Researcher: The site on this bacterial glycosyl transferase family 1 domain-containing protein is largely helical, rich in glycine and alanine, and flanked by opposite charges. How does a binder grip a surface with so few large side chains?

The target sequence is: MVRFSIDLDPRAVHGRAGGMRAVYGLPERFFYLPNQFWSHKNHATVVEALGLLAQAGRLDALPPVVMTGRTEDARDPGLFGQVMARAKALGVQDHFRHLGLIPYADVFALNAAAHRLINPSLFEGWSTTVEEAKALGTPMILSDIPLHREQAPEATFFARSSAQALAEALVAAAAAGPRPAVDLEALDQAQTARRNAHADAFLAAVAAARTGGRT

The starting 90-residue minibinder is: MSVVIRRFEDDEGRIRYNVIILLEDEETRKITSQDSLAKLLRKLGYEVEELDDDRVLVVKIKDSEEEAERVVEELKKRFGDENVEVRRVD

The two are predicted to dock like this:
Amino acid sequence: MVRFSIDLDPRAVHGRAGGMRAVYGLPERFFYLPNQFWSHKNHATVVEALGLLAQAGRLDALPPVVMTGRTEDARDPGLFGQVMARAKALGVQDHFRHLGLIPYADVFALNAAAHRLINPSLFEGWSTTVEEAKALGTPMILSDIPLHREQAPEATFFARSSAQALAEALVAAAAAGPRPAVDLEALDQAQTARRNAHADAFLAAVAAARTGGRT
Amino acid sequence: MSVVIRRFEDDEGRIRYNVIILLEDEETRKITSQDSLAKLLRKLGYEVEELDDDRVLVVKIKDSEEEAERVVEELKKRFGDENVEVRRVD
């Protein structure tokens, strides 16, 4: 399978990231979940994890989970409302904040500013949000599915249907202290290398098509 | 430059506005700096917070949305309309 490089400029995104707390009224640390609000993206497990932490008296020290993206899923049109109502019933709505649909430049910048990127999906075809976090140097908490292991083997993993395992991962990330400063030069060099490798693979595919096939 | 007017409710239930000025791109940084812009705005009487090294200014507005819009108009007057992109966030 040919993997596609994402097209972003890490320096520009990190330059914008410093303003995101002020623009969106966010605390010093937050978790970021940018996935569209679709059933297999598994926002429900996040709500249940926060509920477990509230019941244990451990929610106040936890950074909130911040979300963006579309809230409509044609296959489950009431999903967003149901999950948000559950968050309210558990008393975790202040830790489960959806900012709505925002400009892509801010989506990238929130990723770069986040304490951790969260992707709790039950299954993925290829996660662009994980590739964006890699390009931006954002540490990740990912559901333990084969594709996430392939895309980001260095991430923190939780069993995909376990609210308890996710709660533990969130607490561990909150207790770990500030994330390390990013090396912007290294990120910029790595992104350039990915662009060059993608261009080389494209040119090789074109060359193979012109010389070849079965005949 | 990107300018965001953020409307929010403070801890006492009062409606406030922050004018967030993003100095993240090279074109903007060629025409001003955080320090020079902060000095200008303070001289005009605004309360200003400098954030993120030299990349973000927050102008704190207590009075009204019209006062926040005046900050935007001062920026446009000084730097040109085409150099000031404005949006709003609740």
């Amino acid at each position: 399978m040919v993997r596609f490089s994402i097209d972003l400029d890490p320096r520009a995104v990190h330059g914008r990231a410093g303003g995101m707390r002020a623009v969106y009224g966010l605390p010093e640390r937050f978790f970021y979940l940018p996935n569209q609000f679709w059933s297999h993206k598994n926002h429900a497990t996040v709500v249940e994890a926060l509920g477990l932490l509230a019941q244990a008296g451990r929610l106040d020290a936890l950074p909130p989970v911040v979300m963006t993206g579309r809230t409509e899923d044609a296959r489950d049109p009431g999903l967003f409302g149901q999950v948000m109502a559950r968050a309210k019933a558990l008393g975790v709505q202040d830790h489960f904040r959806h900012l709505g649909l925002i400009p892509y430049a801010d989506v990238f910048a929130l990723n770069a500013a986040a304490h951790r990127l969260i992707n709790p999906s039950l299954f993925e075809g290829w996660s662009t949000t994980v590739e964006e976090a890699k390009a931006l140097g954002t540490p990740m908490i990912l559901s333990d599915i084969p594709l996430h292991r392939e895309q980001a083997p260095e991430a923190t993993f939780f069993a995909r249907s376990s609210a308890q395992a996710l709660a533990e991962a969130l607490v561990a990330a909150a207790a770990a202290g500030p994330r390390p400063a990013v090396d912007l030069e290294a990120l910029d060099q790595a992104q350039t290398a990915r662009r060059n490798a993608h261009a080389d693979a494209f040119l090789a595919a074109v060359a193979a098509a012109r010389t070849g096939g079965r005949t | 430059m990107s300018v965001v007017i953020r409307r929010f409710e403070d801890d006492e239930g009062r409606i406030r506005y922050n004018v967030i000025i993003l100095l993240e791109d090279e074109e903007t940084r060629k025409i001003t700096s955080q320090d020079s812009l902060a000095k200008l705005l303070r001289k005009l009487g605004y309360e200003v917070e400098e954030l993120d090294d030299d990349r973000v200014l927050v102008v704190k507005i207590k009075d009204s949305e019209e006062e926040a819009e005046r900050v935007v108009e001062e920026l446009k007057k000084r730097f040109g309309d085409e150099n000031v992109e404005v949006r709003r966030v609740d």

Modeller: All structures and binding changes here are predictions, not measurements. The binder lays its sheet across the target's Gly19, Ala22, Val23 and Tyr24, while charged side chains reach the target's Arg16 and Asp106.

Researcher: What does Glu47→Asn do in the binder? That loop glutamate has no steady target contact.

Modeller: Predicted affinity falls sharply, and the mutant has no reliable placement on the target. Interface contacts don't explain this.

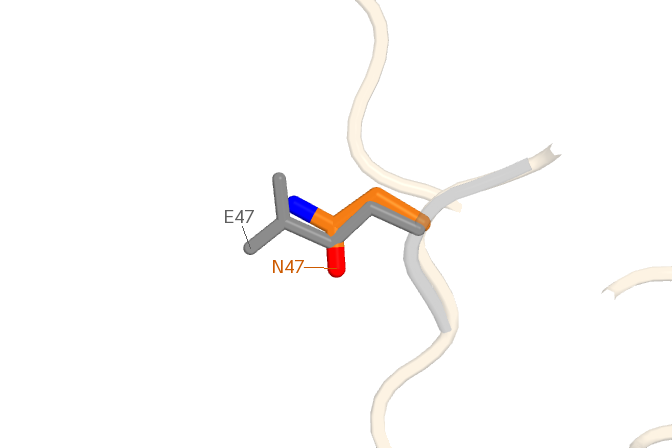
Glu47→Asn has no target residue nearby; close-ups show old side chains in gray, new ones in orange and target residues in blue. Here and below, any dashes link polar atoms that lie close in one sampled model; only those that persist from model to model count as bonds in the text.

Researcher: And Lys39→Ser with Arg87→Ser? Lys39, in helix 2, makes no lasting contact. Arg87, in strand 5, rests against the target's Pro103 and forms a salt bridge with Asp106, though it lies near the like-charged Arg16.

Modeller: The pair is expected to reduce affinity, and the binding mode becomes uncertain. Serine cannot supply that salt bridge, a plausible cause, although the substitutions aren't separated.

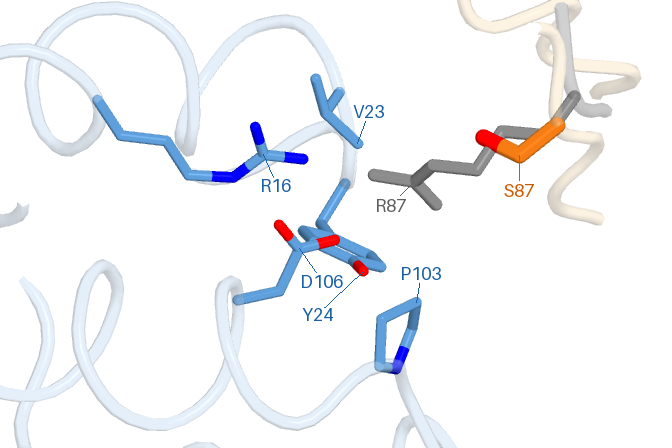
Arg87→Ser with the target's Arg16, Pro103 and Asp106.

Researcher: What about Arg87→Gln alone, at that same contact with Pro103 and Asp106?

Modeller: Predicted affinity falls steeply, with no dependable pose. Glutamine is fairly long and polar but neutral, suggesting that attraction to the target's Asp106 outweighs repulsion from its Arg16.

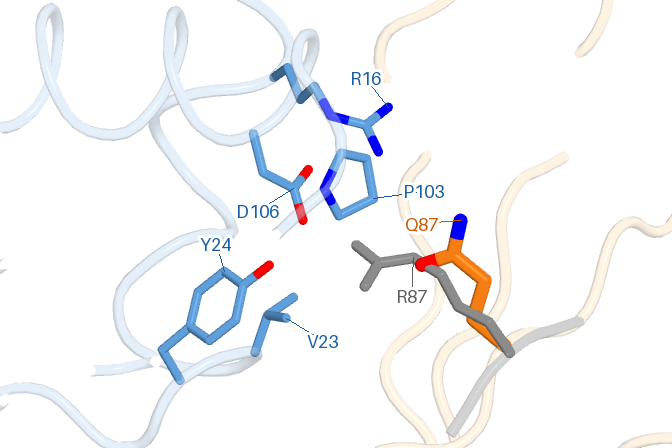
Arg87→Gln with the target's Arg16, Pro103 and Asp106.

Researcher: Suppose Arg87→Asn comes with Arg55→Tyr, replacing a loop arginine that lies against the target's Gly15.

Modeller: That mutant is expected to reduce affinity, and its placement is unresolved. The missing charge at 87 may again matter. Contacts don't explain why both double mutants lose less than glutamine alone.

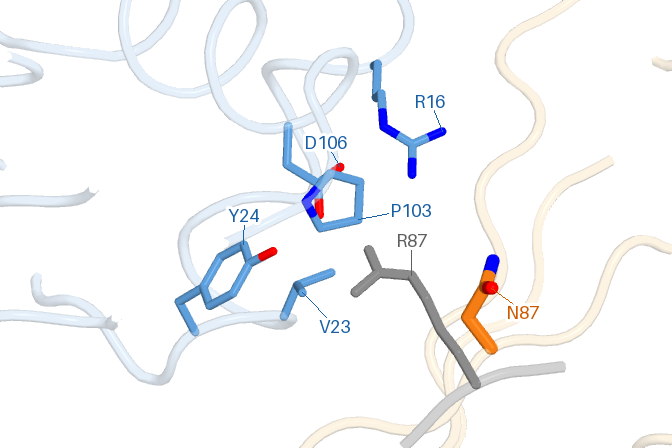
Arg87→Asn with the target's Arg16, Pro103 and Asp106.

Researcher: How does Val56→Tyr fare? This strand 4 valine sits against the target's Gly19.

Modeller: There is a large fall in predicted affinity, and no trustworthy pose. Glycine lets the target helix approach closely, probably leaving too little room for an aromatic ring.

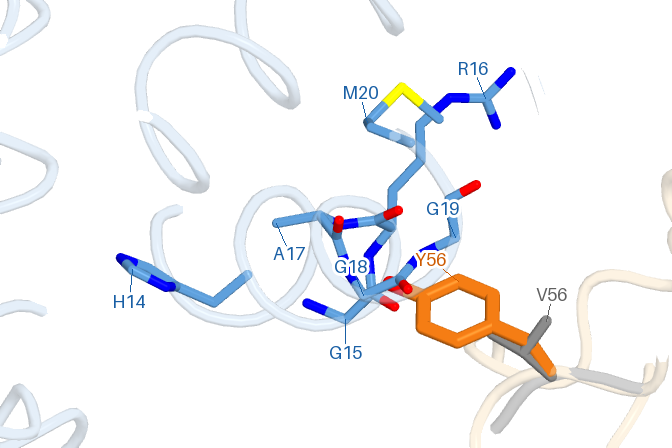
Val56→Tyr with the target's Gly15, Gly18, Gly19 and Met20.

Researcher: And Val58→Ala, on the same strand? The valine only grazes the target's Ala22.

Modeller: It is expected to reduce affinity greatly, leaving the complex ill-defined. So light a contact hardly explains that. Valine favors strands more than alanine does, so it may support the binder's sheet.

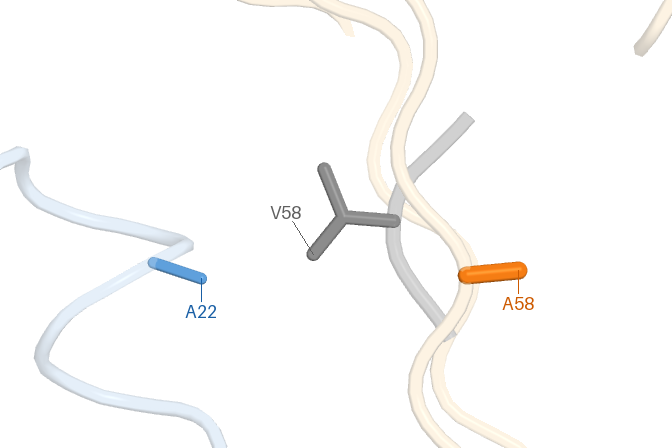
Val58→Ala with the target's Ala22.

Researcher: What happens with Arg6→Tyr plus Arg55→Tyr? Arg6, in strand 1, contacts the target's Tyr24 and Gly25, and Arg55 its Gly15.

Modeller: Predicted affinity falls a long way, and no clear binding mode emerges. Rigid rings may fit this shallow surface less readily than flexible arginines, but neither substitution can be singled out.

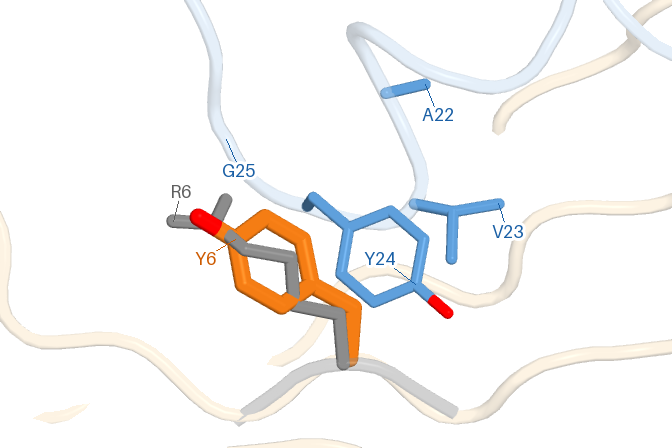
Arg6→Tyr with the target's Ala22, Val23, Tyr24 and Gly25.

Researcher: Consider Glu24→Asp with Asp53→Ser, both in loops. Glu24 lies against the target's Arg16 in a salt bridge, while Asp53 has no steady partner.

Modeller: Predicted affinity rises sharply, making this the current lead. Asp24 keeps the salt bridge, and Ser53 touches the target's Gly15 and hydrogen-bonds to its backbone. The binder's Leu22 also gains contact with Arg16. A shorter acid and a small hydroxyl may let the loops settle closer, though their contributions can't be separated.

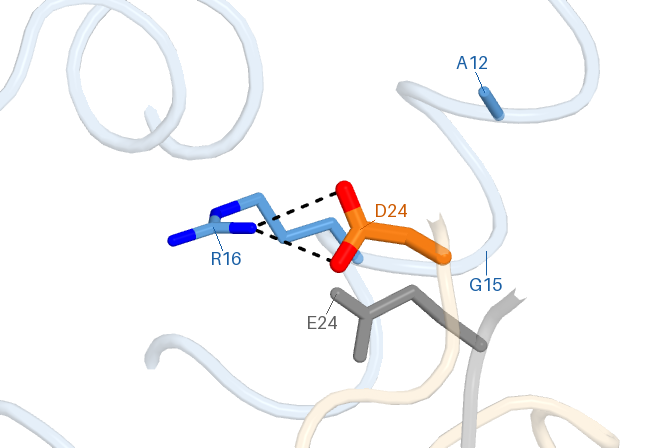
Glu24→Asp with the target's Ala12, Gly15 and Arg16.

Researcher: On that lead, what does Ser2→Asp do? The serine, in strand 1, just brushes the target's Arg16.

Modeller: It is expected to enhance affinity, and joins Asp24 and Ser53 in the current lead. Asp2 forms another salt bridge to Arg16, and the binder's Leu22 now reaches the target's Met20. These gains apparently outweigh placing an acid near the target's Asp106.

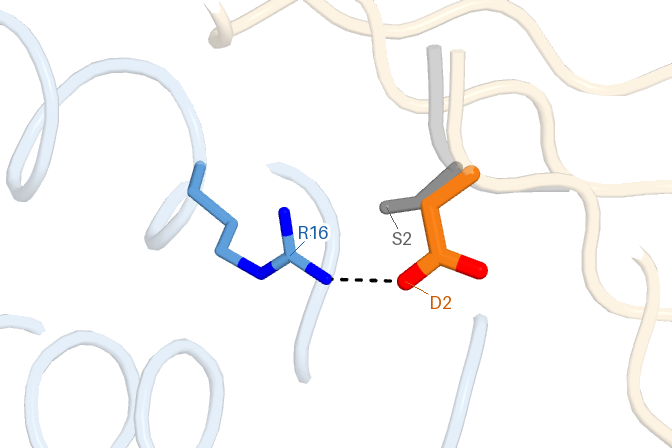
Ser2→Asp with the target's Arg16.

Researcher: What about Arg6→Phe with Leu22→Val? Arg6 now only skims the target from Ala22 to Gly25, while Leu22, in strand 2, nestles against its Arg16 and Met20.

Modeller: Predicted affinity falls heavily, without a credible pose. Valine may lack leucine's reach, or phenylalanine may crowd the edge; either could be responsible.

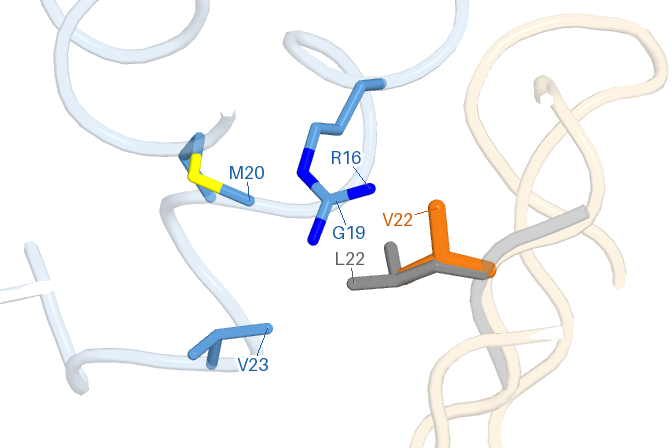
Leu22→Val with the target's Arg16, Gly19, Met20 and Val23.

Researcher: And Asp2→Gly with Asp24→Trp? Both aspartates pair with the target's Arg16.

Modeller: Together they are expected to reduce affinity substantially. Gly2 has no stable contact, and Trp24 lies against the target's Gly15 and Arg16. Ser53 loses its hydrogen bond and Leu22 its hold on Arg16 and Met20. New contacts from the binder's Arg6 and Asp52 evidently don't compensate for these losses and both missing salt bridges.

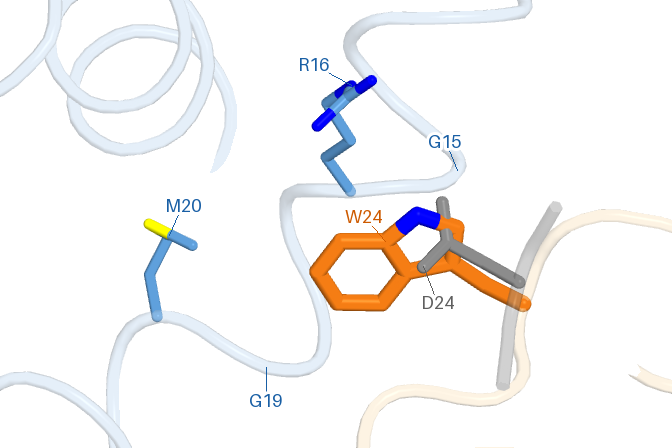
Asp24→Trp with the target's Gly15, Arg16, Gly19 and Met20.

Researcher: What if Asp2 stays, and Asp24→Trp comes with Ser53→Gln? These positions supply a salt bridge to the target's Arg16 and the hydrogen bond to its Gly15.

Modeller: Predicted affinity falls. Trp24 covers the target's Ala12, Gly15 and Arg16, but Gln53 finds no lasting partner, and the binder's Leu22 shifts from Arg16 and Met20 to Val23. Extra bulk seems a poor exchange for the polar contacts. Retaining Asp2 may be why this loss is smaller than the previous one.

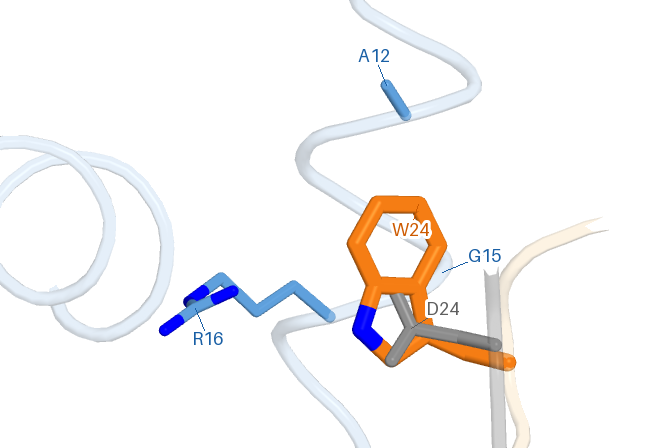
Asp24→Trp with the target's Ala12, Gly15 and Arg16.

Researcher: How about Arg6→Ser with Arg87→Gln? Arg6 makes only glancing contacts. In the current lead, Arg87 hydrogen-bonds to the target's Tyr24 besides meeting Pro103 and Asp106.

Modeller: A large reduction in affinity is expected, and the pose is uncertain. Gln87 alone was very costly earlier, so this says little about Ser6.

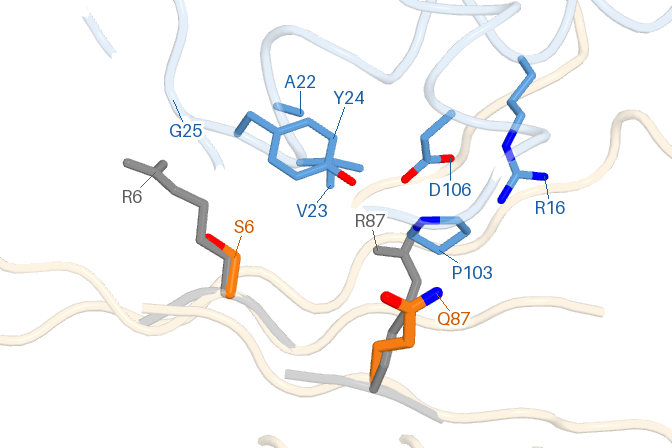
Arg87→Gln and Arg6→Ser with the target's Arg16, Tyr24, Gly25, Pro103 and Asp106.

Researcher: And Leu22→Met with Val56→Pro? The leucine touches the target's Arg16 and Met20, and the valine its Gly19.

Modeller: Predicted affinity falls markedly. Met22 touches the target's Arg16 and Val23 but misses Met20, while Pro56 meets Gly18 and Gly19. Proline lacks a backbone NH and may disrupt strand 4, though methionine could share the blame.

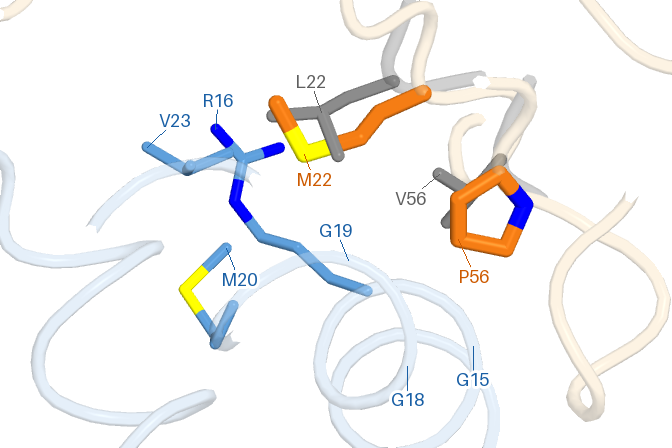
Leu22→Met and Val56→Pro with the target's Arg16, Gly18, Gly19, Met20 and Val23.

Researcher: What comes of Ile20→Val with Arg87→Asn? Ile20, in strand 2, covers the target's Ala22 and Val23, and Arg87 engages its Tyr24, Pro103 and Asp106.

Modeller: This is expected to reduce affinity severely. Val20 keeps both contacts, but Asn87 holds none steadily, and the binder's Leu22 again trades Arg16 and Met20 for Val23. Losing Arg87 is the likelier cause, though a cost from valine isn't excluded.

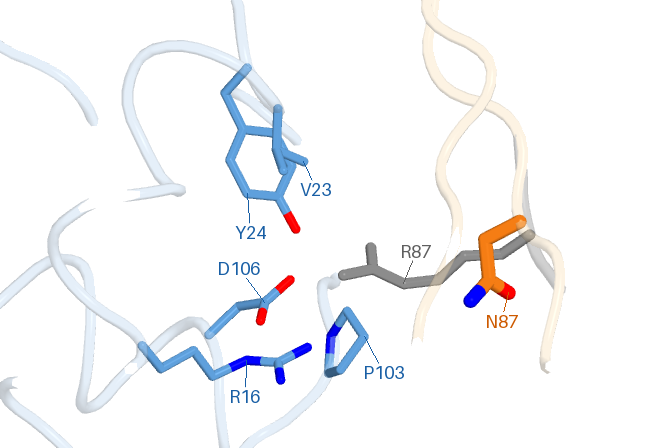
Arg87→Asn with the target's Arg16, Tyr24, Pro103 and Asp106.

Researcher: Which design comes out best overall?

Modeller: The one carrying Ser2→Asp, Glu24→Asp and Asp53→Ser. Its modelled interface is confident, and its predicted affinity is far above the start's.

Its sequence is: MDVVIRRFEDDEGRIRYNVIILLDDEETRKITSQDSLAKLLRKLGYEVEELDSDRVLVVKIKDSEEEAERVVEELKKRFGDENVEVRRVD

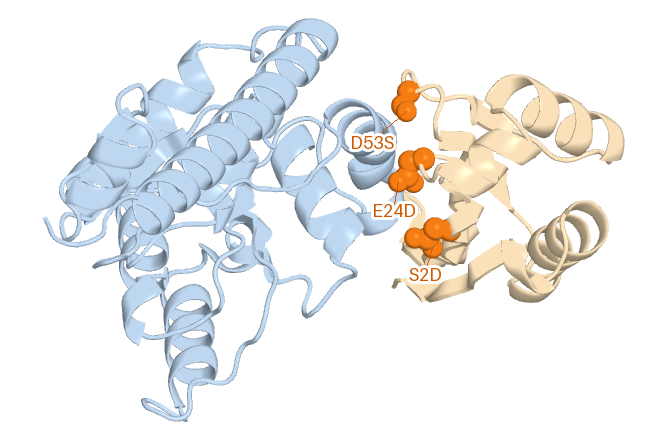
The final complex, with the target pale blue, the binder pale orange and the substituted side chains as orange spheres.

Researcher: So what does this target want from a binder?

Modeller: The predictions favor aspartates at binder positions 2 and 24 around the target's Arg16, arginine at 87 facing its Asp106, and a small hydrogen-bonding residue, serine, at 53 beside its Gly15 backbone. Between these, they favor aliphatic side chains: the binder's Val4, Ile20, Leu22, Val56 and Val89 cover the target's surface from Gly19 to Tyr24, although Val4 and Val89 are never varied.

They disfavor neutral replacements at 87 and a bulky ring at 56. Aromatics at 6, 24 and 55 and proline at 56 also look unfavorable, but appear only in combinations. Glu47 and Val58 are best kept, since replacing either sharply reduces predicted affinity despite their having little or no target contact.